Q: What are the two sequences?

A: The target is a Pithovirus deoxynucleoside monophosphate kinase, possibly one domain of it: MNDQRSFMLTEKSKALKMSILGLVAYKRTGKDTLLTLLQTSSVTPYSVDHEESFWIIYANPCLSVSYIESFLRQRRRRVGFADQLKENVHRELGLTEVTEHDKDHLYINGKLLRDYYIEEGARGRAIDPLYWVKGVLPFSLEDAVVVTDVRFPNELDHINKFDCLTARLYRSPVPLPSFHDVTERGLDQAETDLLLVTSEAEYERALSLFPQYQHYKPVFVVPK

The starting design is a 64-residue minibinder: MLKAKLIEMIEVAQSNIANLRKRIERSGGYNDERLEARIATLEEIEEFLEELLKEEEEKEKKKQ

The two are predicted to dock like this:
């Protein structure tokens, strides 16, 4: 078997094993805190008289509740589709220990760090719209991953080729992104397997923005 | 052995496809595009593996 076919066999083997949790969220929704809680505590079944929780998980009713529970219980490596492009920018500019604060405050040669990321991202996508995605899936070091920065429909379509669950996180009063911000609003119409909100009232508010979830049912809470 | 690994992988793909088809039957037709995309990917994987298996069986036949 030649090298190209050996590579394809390895690729297909990894694709059969991948288990992906894909997260869709606006900035400042609290996804890092949620991921920490999911890795350190078990979800509990939803009941109408639950204690105050950090998150309530609403699910597409076609999904098995036991499947969702076992999927969420699995430990996952955090990965981002933007990880490599950011690393490329940091290496090119000689940056180390970059923070999230720096993204919107650090200027190098008169240009904001965020703009360097946007340009490098666009460079890769001009070669292949899935350039940054294919470097992560299915070639992550671990079979079980959580993708923290799903932003485009083609990224979501790619995730859907694998064993996966997708989740939208919503919390008000997170400021709504600009109508023209394709990196934040590109998935507003997408239906994910799960919708995570901080209360039943927040679920009702989410329906005004995301009516695609109107038939979802609460199945779990994430305890504090 | 490559042949045994190919057979095992084909069986995994077929089992996954069967389970996904059962989930689609239970969905009532709502939001099936996602599950159909996963089935299509698994079918492409199965087809590739079956092609490799056929080639390995032909190589064994010619060596004998």

Q: Where does it sit?

A: Mostly through its second helix, it lies across the target's M1 to L16 stretch and reaches a patch around N160, D163 and D193. All structures and binding outcomes here are computed predictions, not measurements.

Q: With R34K and T41A, would the binder hold on more firmly?

A: Yes, more firmly, as predicted. Both are in helix 2. Lysine keeps arginine's salt bridge to target D193 and trades a hydrogen bond to N160 for one to the C164 backbone. The smaller alanine still touches target K161. Neither mutation earns the credit alone, and both carry forward.

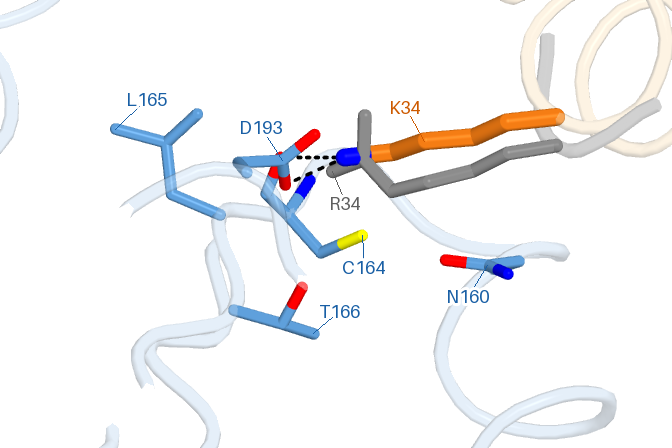
R34K near target N160, C164 and D193, with the old side chain gray, the new orange and the target blue. The close-ups each come from a single predicted structure, whose polar contacts are dashed; only those that persist from model to model count as bonds in the text.

Q: Would M9S and R38L strengthen the grip?

A: No, the predicted grip is far weaker, with no reliable placement. In helix 1, M9 rests on target L9, S13 and L16, a surface serine is probably too small to cover. Leucine's side chain cannot replace R38's hydrogen bond to the target's K161 backbone.

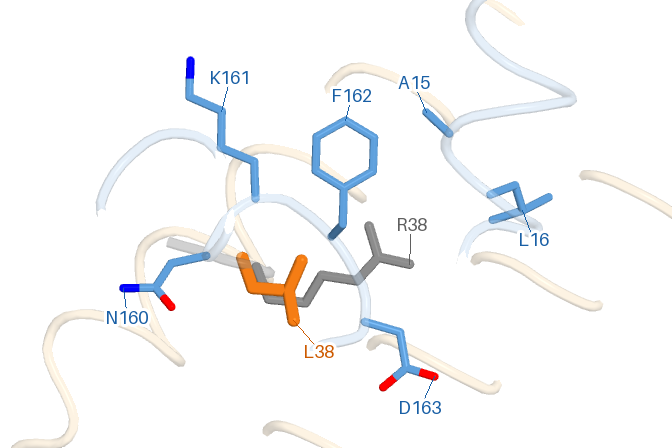
R38L, overlaid on the earlier pose, near target K161 and F162.

Q: Would you expect L52I and E55A to loosen the hold?

A: Yes, it is predicted to loosen greatly. Late in helix 2, L52 lies against target M1 and L9, whereas isoleucine meets R5 instead. Alanine gives up E55's salt bridge to that arginine.

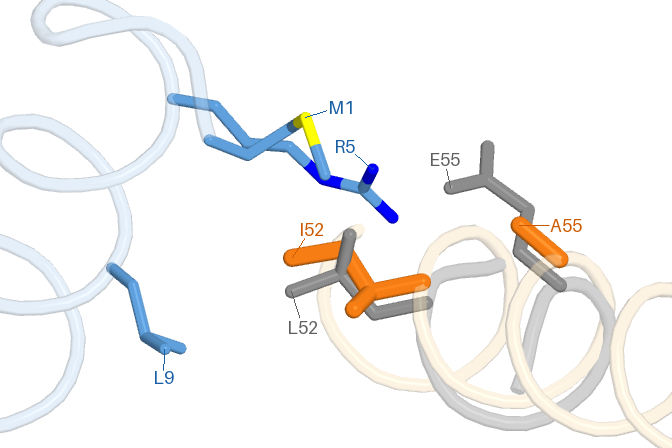
L52I and E55A beside target M1, R5 and L9.

Q: Would a variant with R23Q, A41L, L42F and F48I outcompete the running best?

A: No, it is predicted to lose badly, with no credible pose. Isoleucine removes the ring that covers target M8, L9 and K12, and leucine may crowd target K161. Binder R23 and L42 only graze the target. Any of the four could contribute.

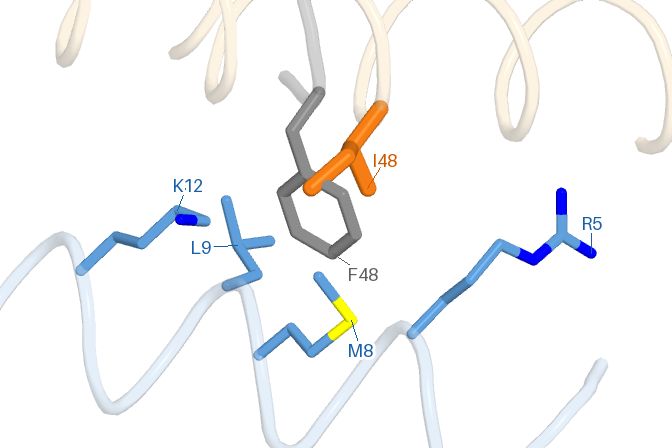
F48I beside target M8, L9 and K12.

Q: With L6A and V12I, would it hold more firmly?

A: No, less firmly in the prediction. In helix 1, alanine loses a faint touch on target L9, while isoleucine meets target L16 as valine does. Binder L52 also leaves target M1 and L9, suggesting the helices settle differently.

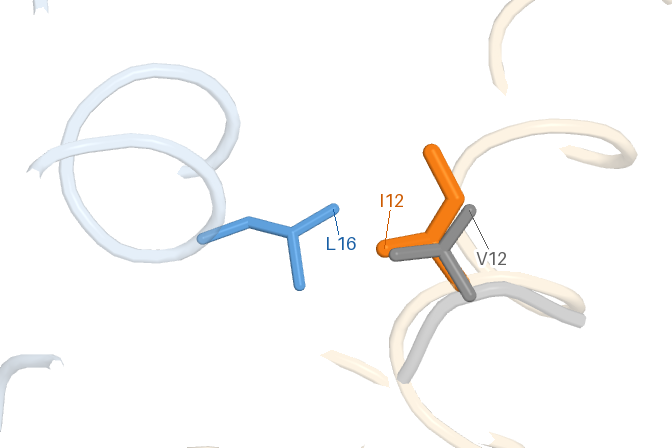
V12I beside target L16.

Q: Would M1S and N31V strengthen the grip?

A: Yes, predicted binding strengthens. At the start of helix 2, asparagine only brushes target N60, but nonpolar valine nestles against N60, C62 and L63. Neighbouring binder Y30 gains a hydrogen bond to target T166 and contact with E191 and T192. Binder position 1 makes no lasting contact, so valine is the likelier cause. Both stay.

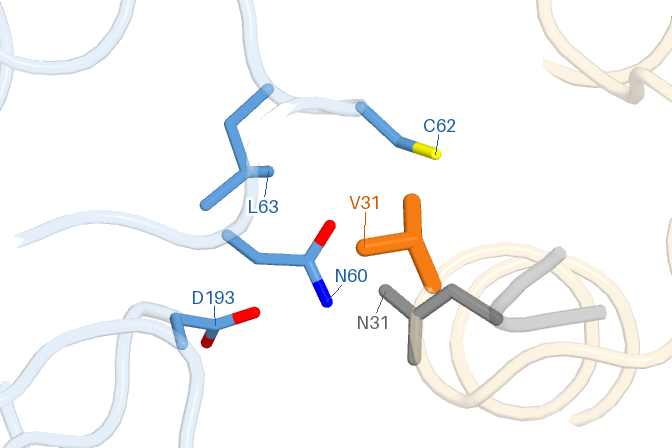
N31V beside target N60, C62 and L63.

Q: Would you expect Y30R and E55D to loosen the hold?

A: Yes, the modelled hold loosens. Tyrosine hydrogen-bonds to target N160 and T166 and lies along E191 to D193, while arginine merely skims P61 and C62. Aspartate preserves the salt bridge to target R5, so the lost tyrosine probably matters more.

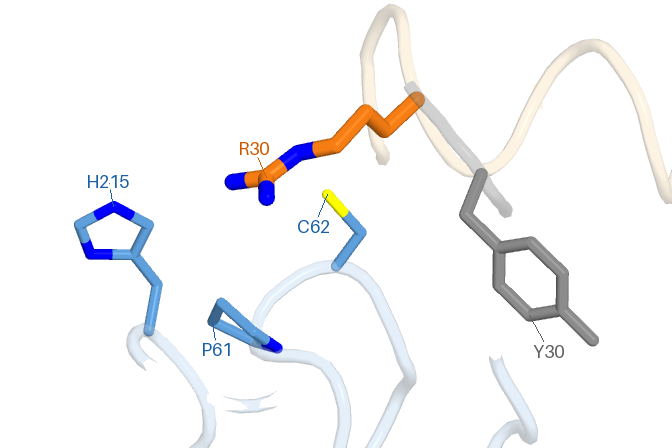
Y30R, with the old binder overlaid on the new pose, near target P61 and C62.

Q: Would V12L with I45V outcompete the running best?

A: No, it is expected to lose by a wide margin. Leucine still touches target L16. In mid-helix 2, the shorter valine keeps target K12 but loses A15, and binder L52 slips off target M1. Such small changes don't fully explain the drop.

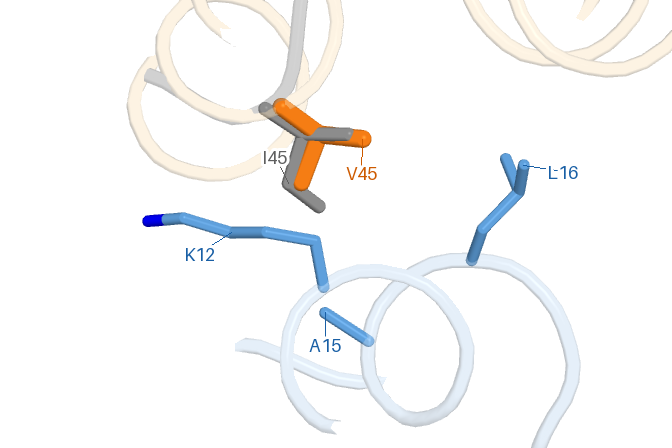
I45V beside target K12, A15 and L16.

Q: With R38P and L52W, would it hold more firmly?

A: No, far less firmly by prediction, and no pose is dependable. Proline forfeits arginine's hydrogen bonds to the target backbone at A15, L16 and K161, and tends to break helices. Tryptophan may be too bulky beside target M1 and L9.

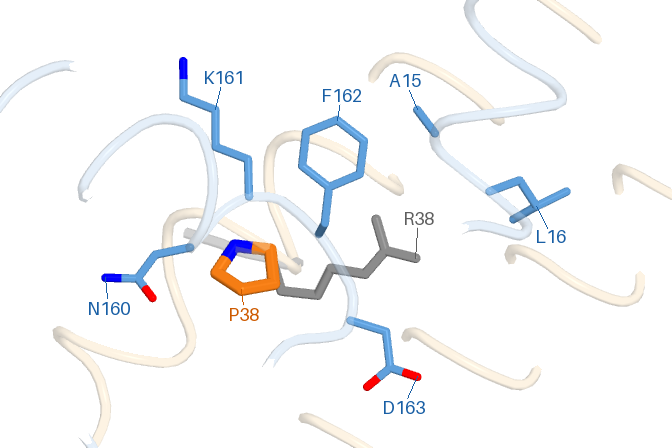
R38P, overlaid on the earlier pose, near target A15, L16 and K161.

Q: Would M9L, N16F, Y30S and K34N strengthen the grip?

A: No, the computed grip weakens sharply and the binder shifts. Serine and asparagine lose the links to target T166, C164 and D193, and leucine keeps only target L16 of methionine's partners. Phenylalanine finds target Y67, F71 and D163, apparently too little compensation.

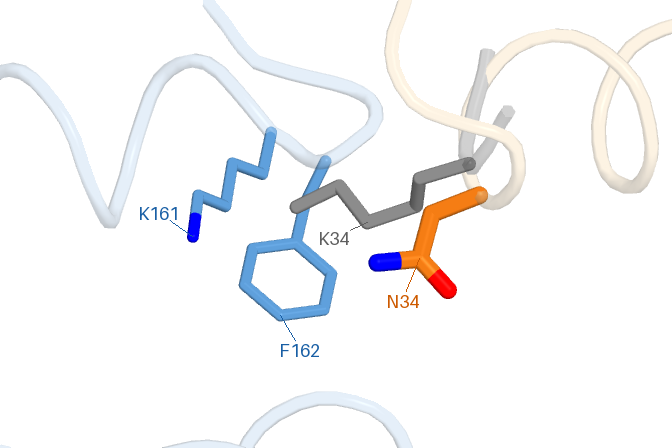
K34N, with the old binder overlaid on the new pose, near target K161 and F162.

Q: Would you expect A13V and K34R to loosen the hold?

A: Yes, severely in the prediction, leaving no trustworthy pose. Arginine may fit lysine's place by target C164 and D193 less well, but the starting design docks with it. Valine could also be responsible, adding bulk in helix 1 where alanine grazes target L16.

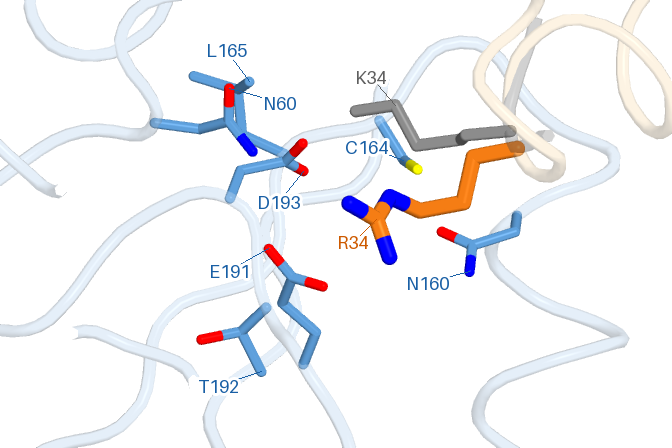
K34R, overlaid on the earlier pose, near target N160, C164 and D193.

Q: Would R38E with L42K outcompete the running best?

A: No, it is predicted to fall far behind, without a settled pose. Glutamate cannot donate arginine's hydrogen bonds to the target backbone, and lysine puts a charge near the target's nonpolar L16.

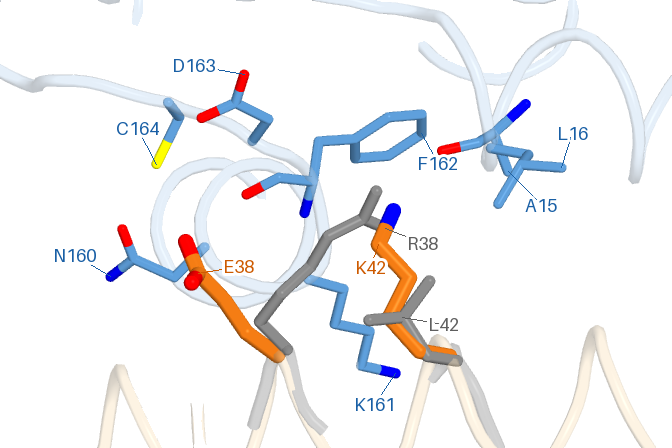
R38E and L42K, overlaid on the earlier pose, near target L16, K161 and D163.

Q: With A4E, N16Q, E36Q and A37T, would it hold more firmly?

A: Yes, the predicted hold is firmer. In helix 1, the longer glutamine reaches the target's L16 backbone with a hydrogen bond. In helix 2, threonine rests on target N160 and K161, which alanine hardly reaches. Binder positions 4 and 36 make no steady contact. This step isolates none of them, and all four carry forward.

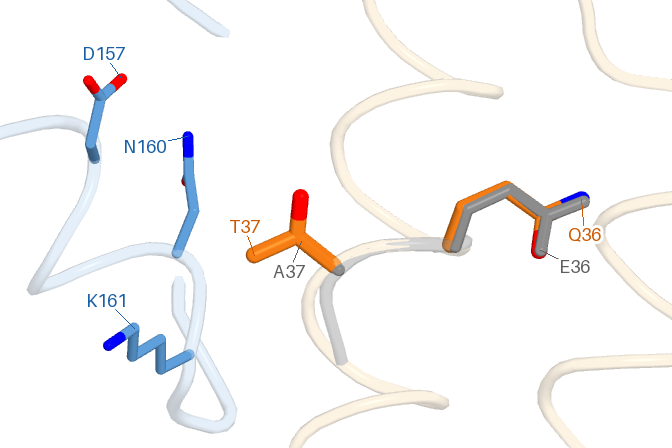
A37T and E36Q near target D157, N160 and K161.

Q: Would R23K and E44D strengthen the grip?

A: No, predicted binding is much weaker. In helix 1, lysine loses arginine's light touch on target L63 and Y67, and binder V31 loses target L63 too. Aspartate gains a salt bridge to target K12, so the contacts explain the size of the loss poorly.

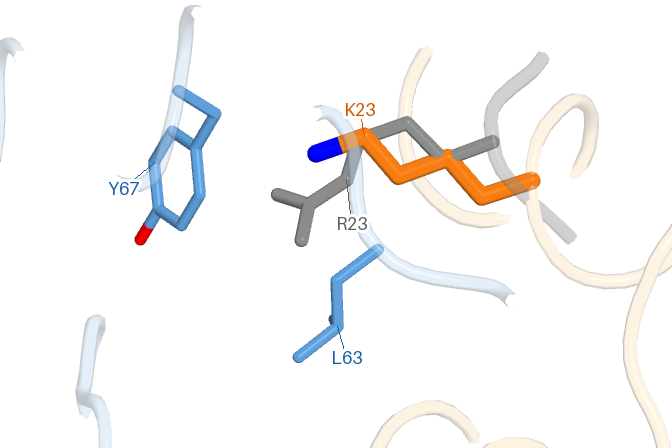
R23K near target L63 and Y67.

Q: Would you expect K34E, T37V, F48Y and L49M to loosen the hold?

A: Yes, drastically as modelled, with no convincing pose. Glutamate would face target D193 with a like charge, a plausible cause. Valine also removes a hydroxyl by target N160, tyrosine adds one near target M8 and L9, and methionine replaces a leucine that skims target L9 and L16.

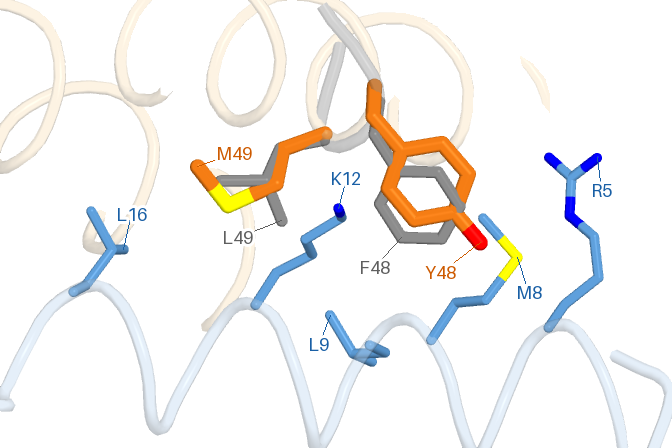
F48Y and L49M, overlaid on the earlier pose, near target M8, L9 and L16.

Q: Would K54A with K63R outcompete the running best?

A: Plausibly not; the predictions look evenly matched. Both lie toward the end of helix 2, without steady target contact before or after. The running best stays.

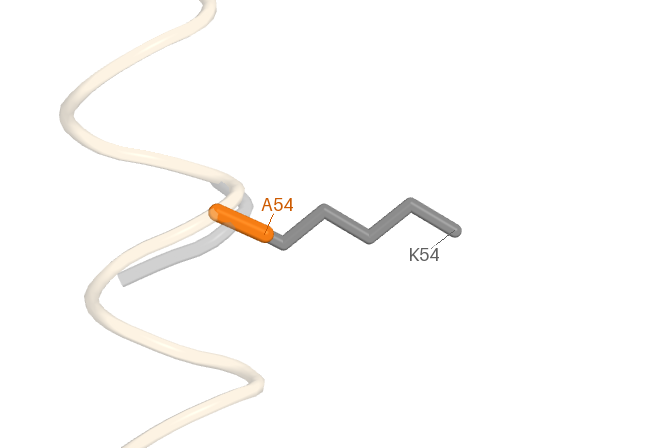
K54A, with no target residue close enough to draw.

Q: Which design is best overall?

A: The one with M1S, A4E, N16Q, N31V, R34K, E36Q, A37T and T41A. It is predicted to bind far better than the start, with a confidently modelled interface: SLKEKLIEMIEVAQSQIANLRKRIERSGGYVDEKLQTRIAALEEIEEFLEELLKEEEEKEKKKQ

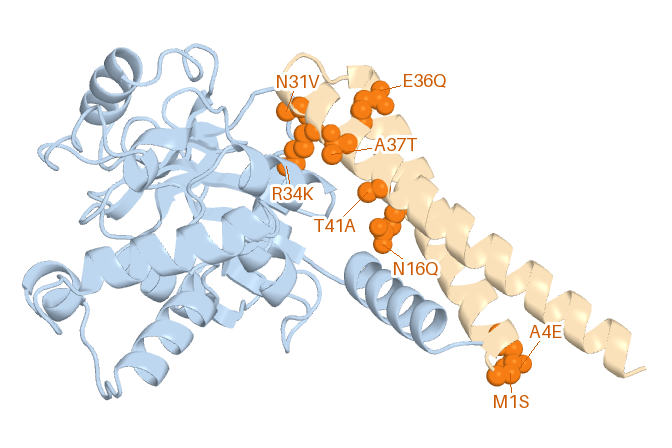
The final complex, with the target pale blue, the binder pale orange and changed side chains as orange spheres.

Q: What does this target want from a binder?

A: The predictions favor nonpolar side chains along the target's M1 to L16 stretch, here binder M9, I45, F48 and L52, with an acid at 55 for target R5. Further along, they favor valine at 31 against target C62 and L63, and small residues at 37 and 41 beside target K161. The favored polar links run from binder Y30 to target T166, K34 to C164 and D193, R38 to the K161 backbone, and Q16 to the L16 backbone.

They disfavor replacing binder Y30, K34 or R38, or reshaping the nonpolar contacts, even conservatively. Because the mutations come in groups, these preferences for individual positions remain inferences.